The target is the pyridoxamine 5'-phosphate oxidase Alr4036 family FMN-binding domain-containing protein from Acetobacteraceae.

Target sequence: MQTSALEFIEAGLVALERSVRDHDGELRNIQLATLSPDLHPGLRTLVLRSFERSPPCAEMHSDTRADKVRDIAQAGQVTLLAWSGAEHLQLRLEGTARLHCDDEIARRRWDTLSPNARNTYGHVAIPGTPIADPDEQAHLPPDEQFRQFTVILVSLATIDVLRLGPGGQQTRASGRFTASGITAAWISP

Starting nanobody, numbered sequentially along the chain: QVQLQESGGGSVQPGGSLTLSCAASGYTYSLTSMGWFRQAPGKENEGVAAILLFNDRATYADSVKGRFTISRDNAKDTVYLRMNSLKPEDTAIYYCASGRPYSERPKYYQYWGQGTQVTVSS

All structures and binding outcomes here are computed predictions, and none comes from an experiment.

The first candidate carries P101E in the binder's CDR3, where Pro101 only grazes target Arg65. The edit is evaluated for its effect on binding, and the predicted call is strongly unfavorable. The model cannot place this candidate reliably, so the starting design stays. Proline may matter here by shaping the loop, a role that a flexible, charged glutamate would fill poorly.

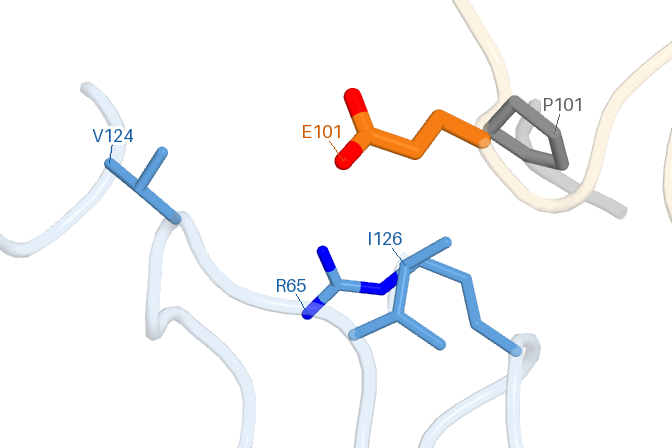
P101E is shown near target Arg65, Val124 and Ile126, with the old side chain gray, the new one orange and target residues blue. Here and below, any dashes link polar atoms that lie close in one sampled model; a bond that most other predictions lack is treated as absent in the text.

The next candidate combines S30G in CDR1 with L52I in CDR2. Binder Ser30 brushes target Arg70, and binder Leu52 rests against target Cys101. The model points to impaired binding, and neither edit is kept. No dependable pose emerges. Glycine could loosen CDR1, or isoleucine's branch near the backbone could spoil the fit at Cys101, but the two effects cannot be separated.

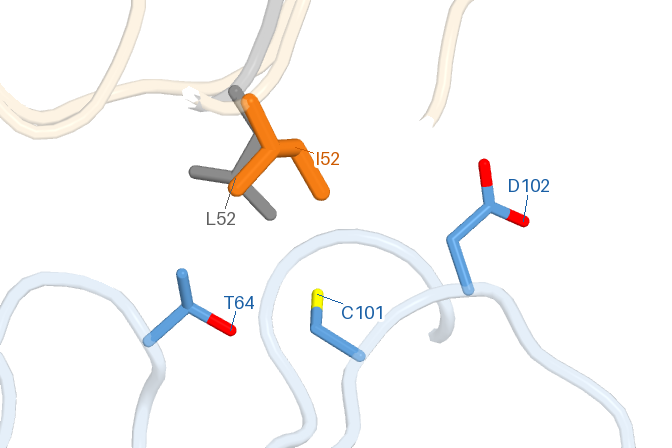
L52I is shown with target Thr64, Cys101 and Asp102.

P101D and Y108R both alter CDR3. Binder Pro101 lightly touches target Arg65, while binder Tyr108 lies against target Val124 and Ile126 and hydrogen-bonds to the Val124 backbone. The pair is classified as sharply reducing predicted affinity and is dropped. Its placement is uncertain. An acid in place of Pro101 could be enough to explain this, as with glutamate, although an arginine beside nonpolar target residues may also contribute.

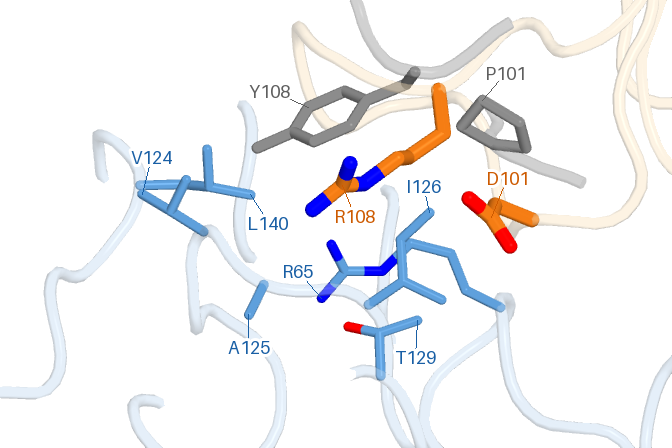
Y108R and P101D are overlaid on the earlier design's pose, near target Arg65, Val124, Ile126 and Leu140.

R57T changes a CDR2 arginine that lies along target Asp102 and hydrogen-bonds to its backbone. According to the prediction, the edit makes the binder much worse at holding the target, so Arg57 stays. The complex has no well-defined arrangement. Threonine is probably too short to reach that backbone, and it removes a positive charge beside an acidic loop.

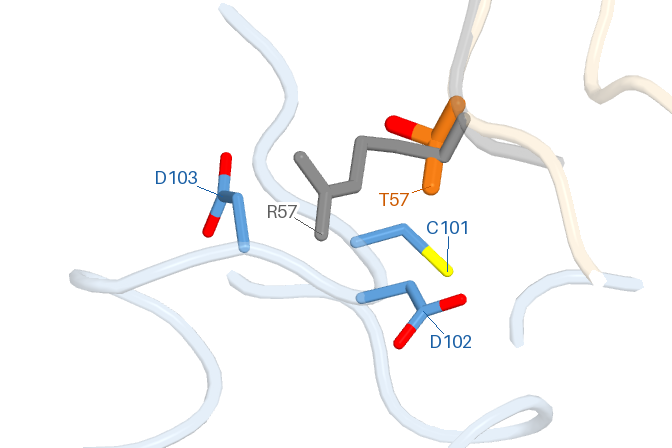
R57T is shown with target Cys101, Asp102 and Asp103.

T32Y replaces a small CDR1 residue that sits against Arg70 on a target helix. The computed effect on binding is strongly unfavorable, and the starting design remains the best design so far. The model settles on no clear pose. A plausible reason is that the space beside this helix cannot take a large aromatic ring.

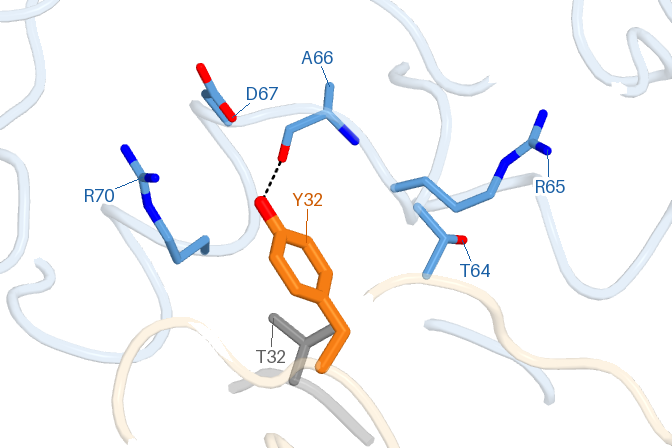
T32Y is shown with target Thr64, Arg65, Asp67 and Arg70.

E104L changes a CDR3 glutamate that lies close to the like-charged Glu144 of the target. The model indicates improved binding, and this candidate becomes the best design so far. Leu104 makes no persistent contact with the target, while binder Tyr102 now also touches target Cys101. The gain therefore seems to come from relieving repulsion between acids, with no need for leucine to form an interaction of its own.

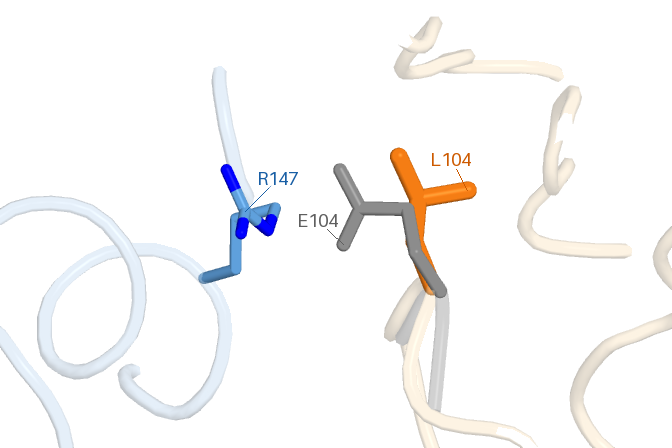
E104L is shown with target Arg147.

On that background, the next candidate adds F54W and Y108D. Binder Phe54, in CDR2, sits on a nonpolar target patch made of Val69, Ala73, Leu99 and Cys101. Binder Tyr108 bonds to the backbone of target Val124 and covers Val124, Ile126 and Leu140. Predicted affinity falls steeply, and both edits are discarded. Trp54 touches the same residues as phenylalanine, whereas Asp108 keeps only Ile126. Burying an acid against a nonpolar surface may be costly, or the larger ring may fit less well despite its unchanged partners.

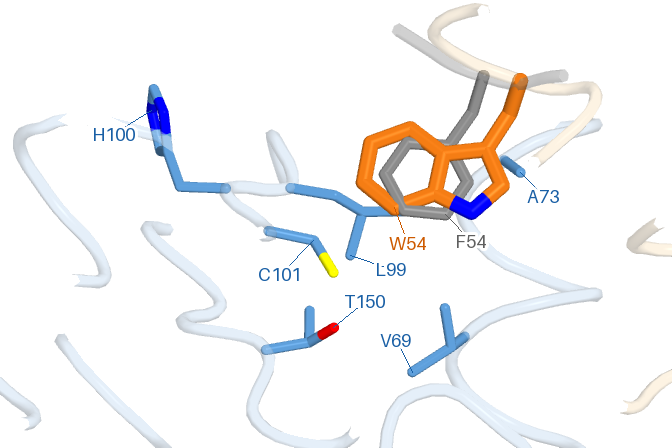
F54W is shown with target Val69, Ala73, Leu99 and Cys101.

R100K and Y102F are conservative edits in CDR3. Binder Arg100 forms a salt bridge with target Asp67 and leans on target Arg70 despite their like charges. Binder Tyr102 contacts target Cys101, Asp102 and Arg147, hydrogen-bonds to Asp102, and bonds through its backbone to target Gln148. The edited binder is predicted to hold the target far less well and is set aside. It has no reliable pose. Lysine lacks arginine's broad hydrogen-bonding group and phenylalanine lacks the hydroxyl, so either could disrupt a polar anchor.

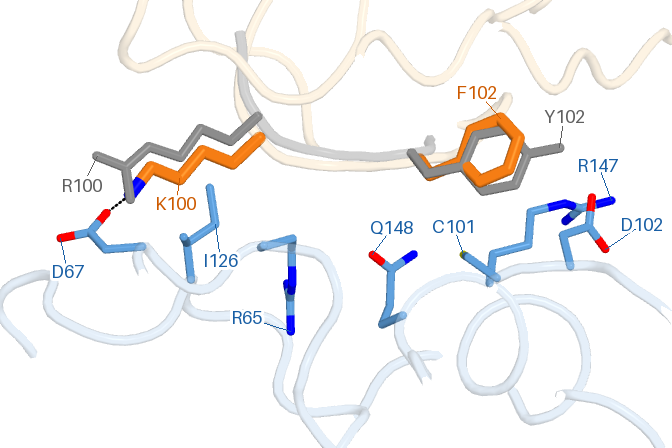
Y102F and R100K are shown with target Arg65, Asp67, Asp102, Arg147 and Gln148.

D56N and T59N both lie in CDR2. Binder Asp56 has no lasting target contact, and binder Thr59 rests against target Arg147. The predicted call on binding is favorable, and both edits join E104L in the best design so far. Asn59 keeps the Arg147 contact and adds a hydrogen bond to it, Asn56 stays clear of the target, and binder Tyr102 loses its touch on target Cys101. The new bond may help, as may removing a negative charge from a loop that faces target Asp102 and Asp103.

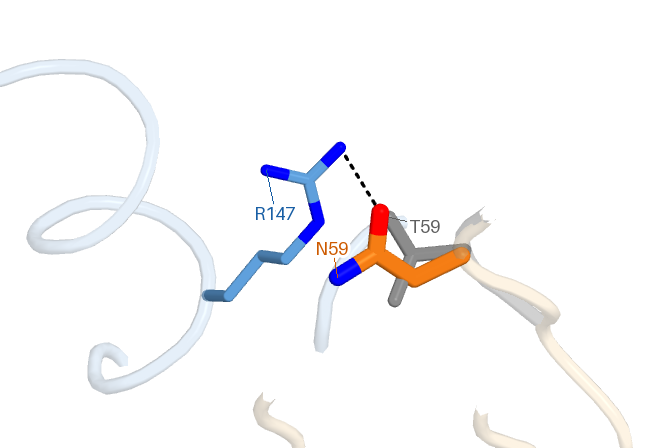
T59N is shown with target Arg147.

R57Y puts an aromatic ring in place of the binder arginine that runs along target Asp102 and bonds to its backbone. Modelled binding is severely impaired, so the edit is not adopted. The candidate cannot be positioned with confidence. Like threonine, tyrosine carries no positive charge, and its rigid ring probably cannot present a donor where the target backbone needs one.

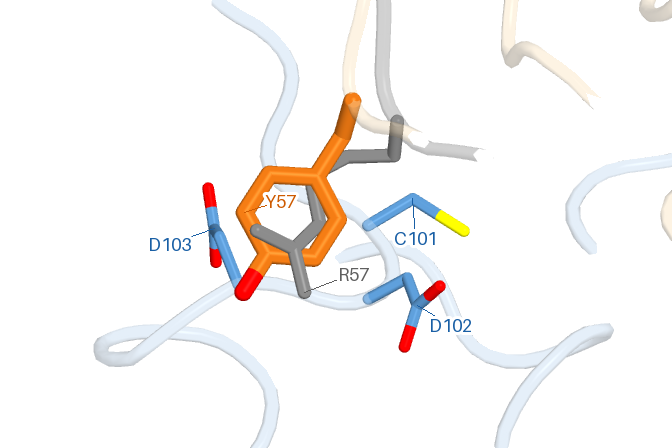
R57Y is shown with target Cys101, Asp102 and Asp103.

Y29L changes a CDR1 tyrosine that lies against target Pro37 and Gln74. The edit is classified as roughly neutral for predicted affinity, and the best design so far is unchanged. Leu29 gives up Pro37 but stays against Gln74 and hydrogen-bonds to it through the binder's backbone. The trade appears about even, suggesting that this position does not need an aromatic ring.

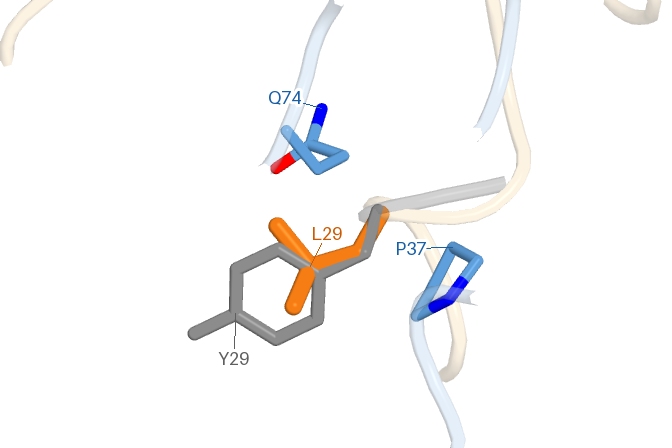
Y29L is shown with target Pro37 and Gln74.

Y29R and Y108G replace that same tyrosine, on target Pro37 and Gln74, and the CDR3 tyrosine that covers target Val124, Ile126 and Leu140 and bonds to the Val124 backbone. According to the prediction, the pair makes the binder better at holding the target, and both edits are carried forward. Arg29 touches Gln74, and Gly108 only skims Ile126. Elsewhere, binder Arg57 gains a salt bridge with target Asp102, and binder Thr32 eases away from target Arg70. The binder may be settling into a better position, though neither edit can be credited alone. Tyr108 is dispensable in this setting, so losing its contacts is unlikely to be the whole explanation for the earlier results there.

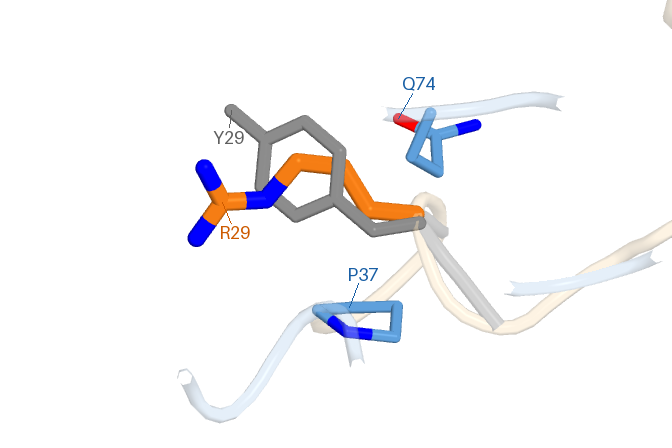
Y29R is shown with target Pro37 and Gln74.

S30P and T32K both alter CDR1, where Ser30 grazes target Pro37 and Arg70, and Thr32 grazes target Thr64 and Arg70. The pair is evaluated as strongly unfavorable for predicted binding and is not kept. No trustworthy pose results. Proline could distort the loop, while lysine would bring both length and positive charge close to Arg70.

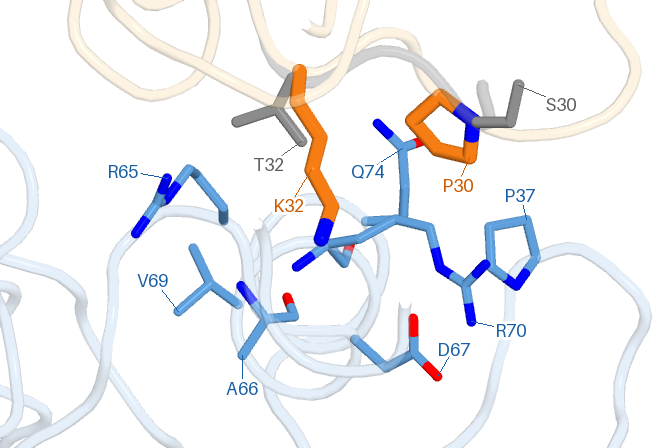
T32K and S30P are overlaid on the earlier design's pose, near target Pro37, Asp67, Arg70 and Gln74.

L52R and G108P change the CDR2 leucine on target Cys101 and the CDR3 glycine that just reaches target Ile126. The model predicts greatly impaired binding, and both edits are dropped. The binder's placement is unresolved. Arginine may be too long and polar for the leucine's site, and proline may forbid a backbone shape that glycine allows.

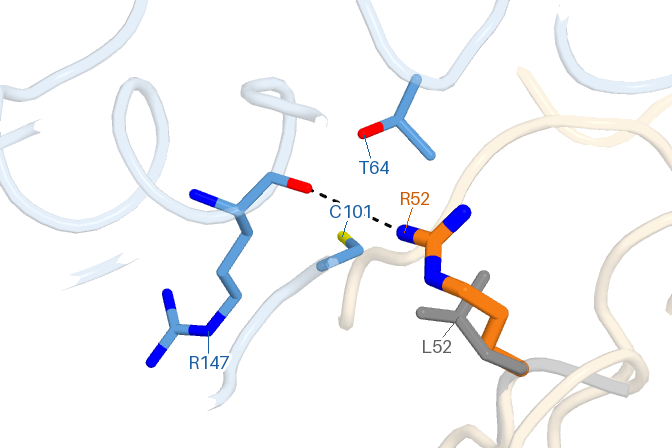
L52R is shown with target Thr64, Cys101 and Arg147.

The next candidate pairs T32L with R57H. Binder Thr32 lightly touches target Thr64 and Arg70, and binder Arg57 holds target Asp102 by close contact, a backbone hydrogen bond and a salt bridge. The pair is classified as lowering predicted affinity and is not retained. Leu32 meets target Val69 and Arg70. His57 preserves the backbone bond and also touches target Asp103, but the salt bridge is gone. Binder Arg29 gains a backbone bond to target Gln74, and binder Arg105 shifts its packing from target Leu140 to Glu144. The retained bond may explain why the decline is milder than with threonine or tyrosine at position 57, while lost charge or added bulk at 32 could explain the decline itself.

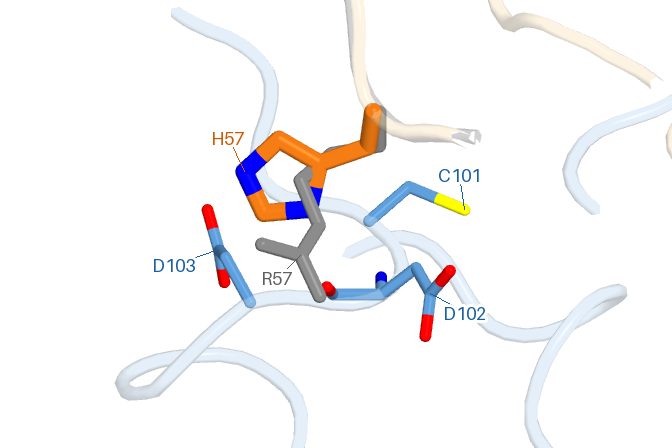
R57H is shown with target Cys101, Asp102 and Asp103.

S30P is next combined with L52M. Binder Ser30 brushes target Pro37 and Arg70, and binder Leu52 sits on target Cys101. This binder is predicted to be far worse at holding the target, so the best design so far stands. Pro30 presses on target Pro37 and Gln74, and binder Arg29 gains a salt bridge with target Asp38. However, binder Tyr27 loses its Pro37 contact and its hydrogen bonds to the side chain and backbone of Asp38. Met52 leaves Cys101 and only grazes target Thr64. The new CDR1 contacts apparently do not compensate for the established ones lost in both loops.

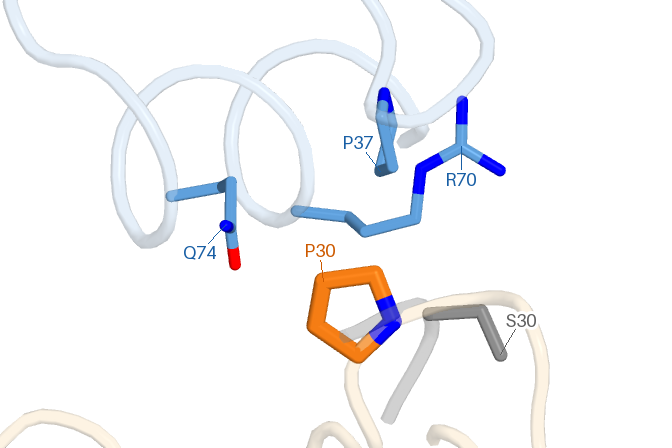
S30P is shown with target Pro37, Arg70 and Gln74.

Y102E replaces the CDR3 tyrosine that lies against target Asp102 and Arg147, hydrogen-bonds to Asp102, and bonds through its backbone to target Gln148. The computed call on binding is strongly unfavorable, and Tyr102 stays. The model finds no convincing pose. Although glutamate could in principle pair with Arg147, it removes the ring and hydroxyl and probably sets an acid against Asp102.

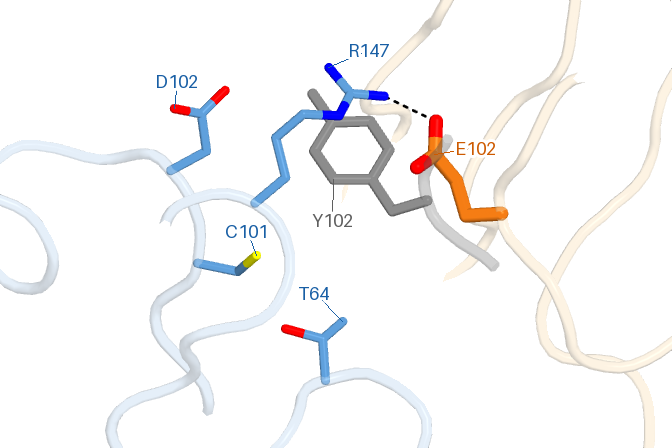
Y102E is shown with target Thr64, Cys101, Asp102 and Arg147.

F54T and Y102F change the binder's phenylalanine on target Val69, Ala73, Leu99 and Cys101, and its tyrosine at target Asp102, Arg147 and Gln148. Modelled binding is heavily impaired, and neither edit is kept. The pose is again uncertain. Threonine would leave much of the nonpolar patch uncovered, and phenylalanine cannot donate the hydroxyl bond to Asp102. Both candidates containing Y102F fare badly, but each includes another edit, so the hydroxyl's importance remains an inference.

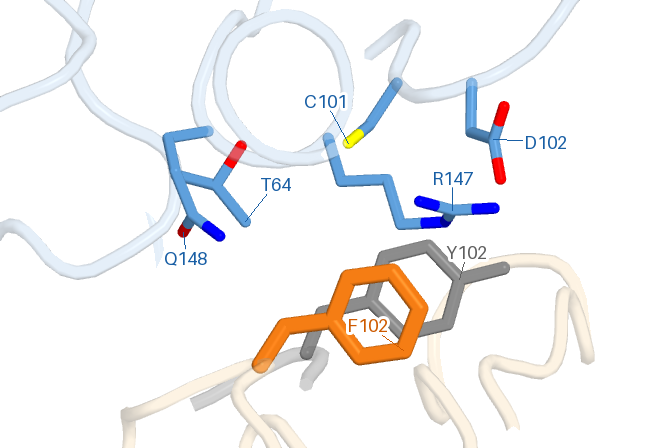
Y102F is shown with target Thr64, Cys101, Asp102, Arg147 and Gln148.

The best design overall carries Y29R, D56N, T59N, E104L and Y108G. It is predicted to bind far better than the starting nanobody, and its interface is modelled with confidence.

Final sequence: QVQLQESGGGSVQPGGSLTLSCAASGYTRSLTSMGWFRQAPGKENEGVAAILLFNNRANYADSVKGRFTISRDNAKDTVYLRMNSLKPEDTAIYYCASGRPYSLRPKGYQYWGQGTQVTVSS

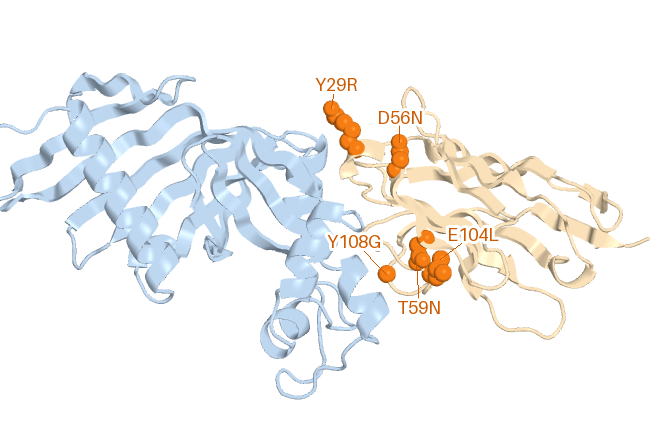
The whole final complex is shown with the target pale blue, the binder pale orange and the side chains that differ from the start as orange spheres.

For this target, the predictions favor a binder whose CDR2 grips the loop containing Cys101 and Asp102. Binder Leu52 rests on Cys101, Asn55 bonds to its backbone, and Arg57 supplies both a backbone hydrogen bond and a salt bridge to Asp102. Next to them, binder Phe54 provides a nonpolar ring for target Val69, Ala73, Leu99 and Cys101.

In CDR3, the favored residues are Arg100 for target Asp67 and the Arg65 backbone, Pro101 against target Ile126, Tyr102 for target Asp102, Arg147 and Gln148, and Arg105 for target Glu144 and Leu140. In CDR1, Tyr27 anchors on target Pro37 and Asp38, and small residues at 30 and 32 appear to suit the surface near target Arg70. There is more freedom at binder position 29, which accepts leucine or arginine, and at 108, where glycine can serve. Asparagine is accepted at 59, against target Arg147.

The predictions favor removing the acid at binder position 104, near target Glu144, and possibly the one at 56. They disfavor acids at 101 and 102, a large ring at 32 and the replacements tried for Arg57. With less certainty, because the edits came in pairs, they also disfavor proline at 30, a charge or proline at 108, and changes to Leu52, Phe54, Arg100 or the hydroxyl of Tyr102.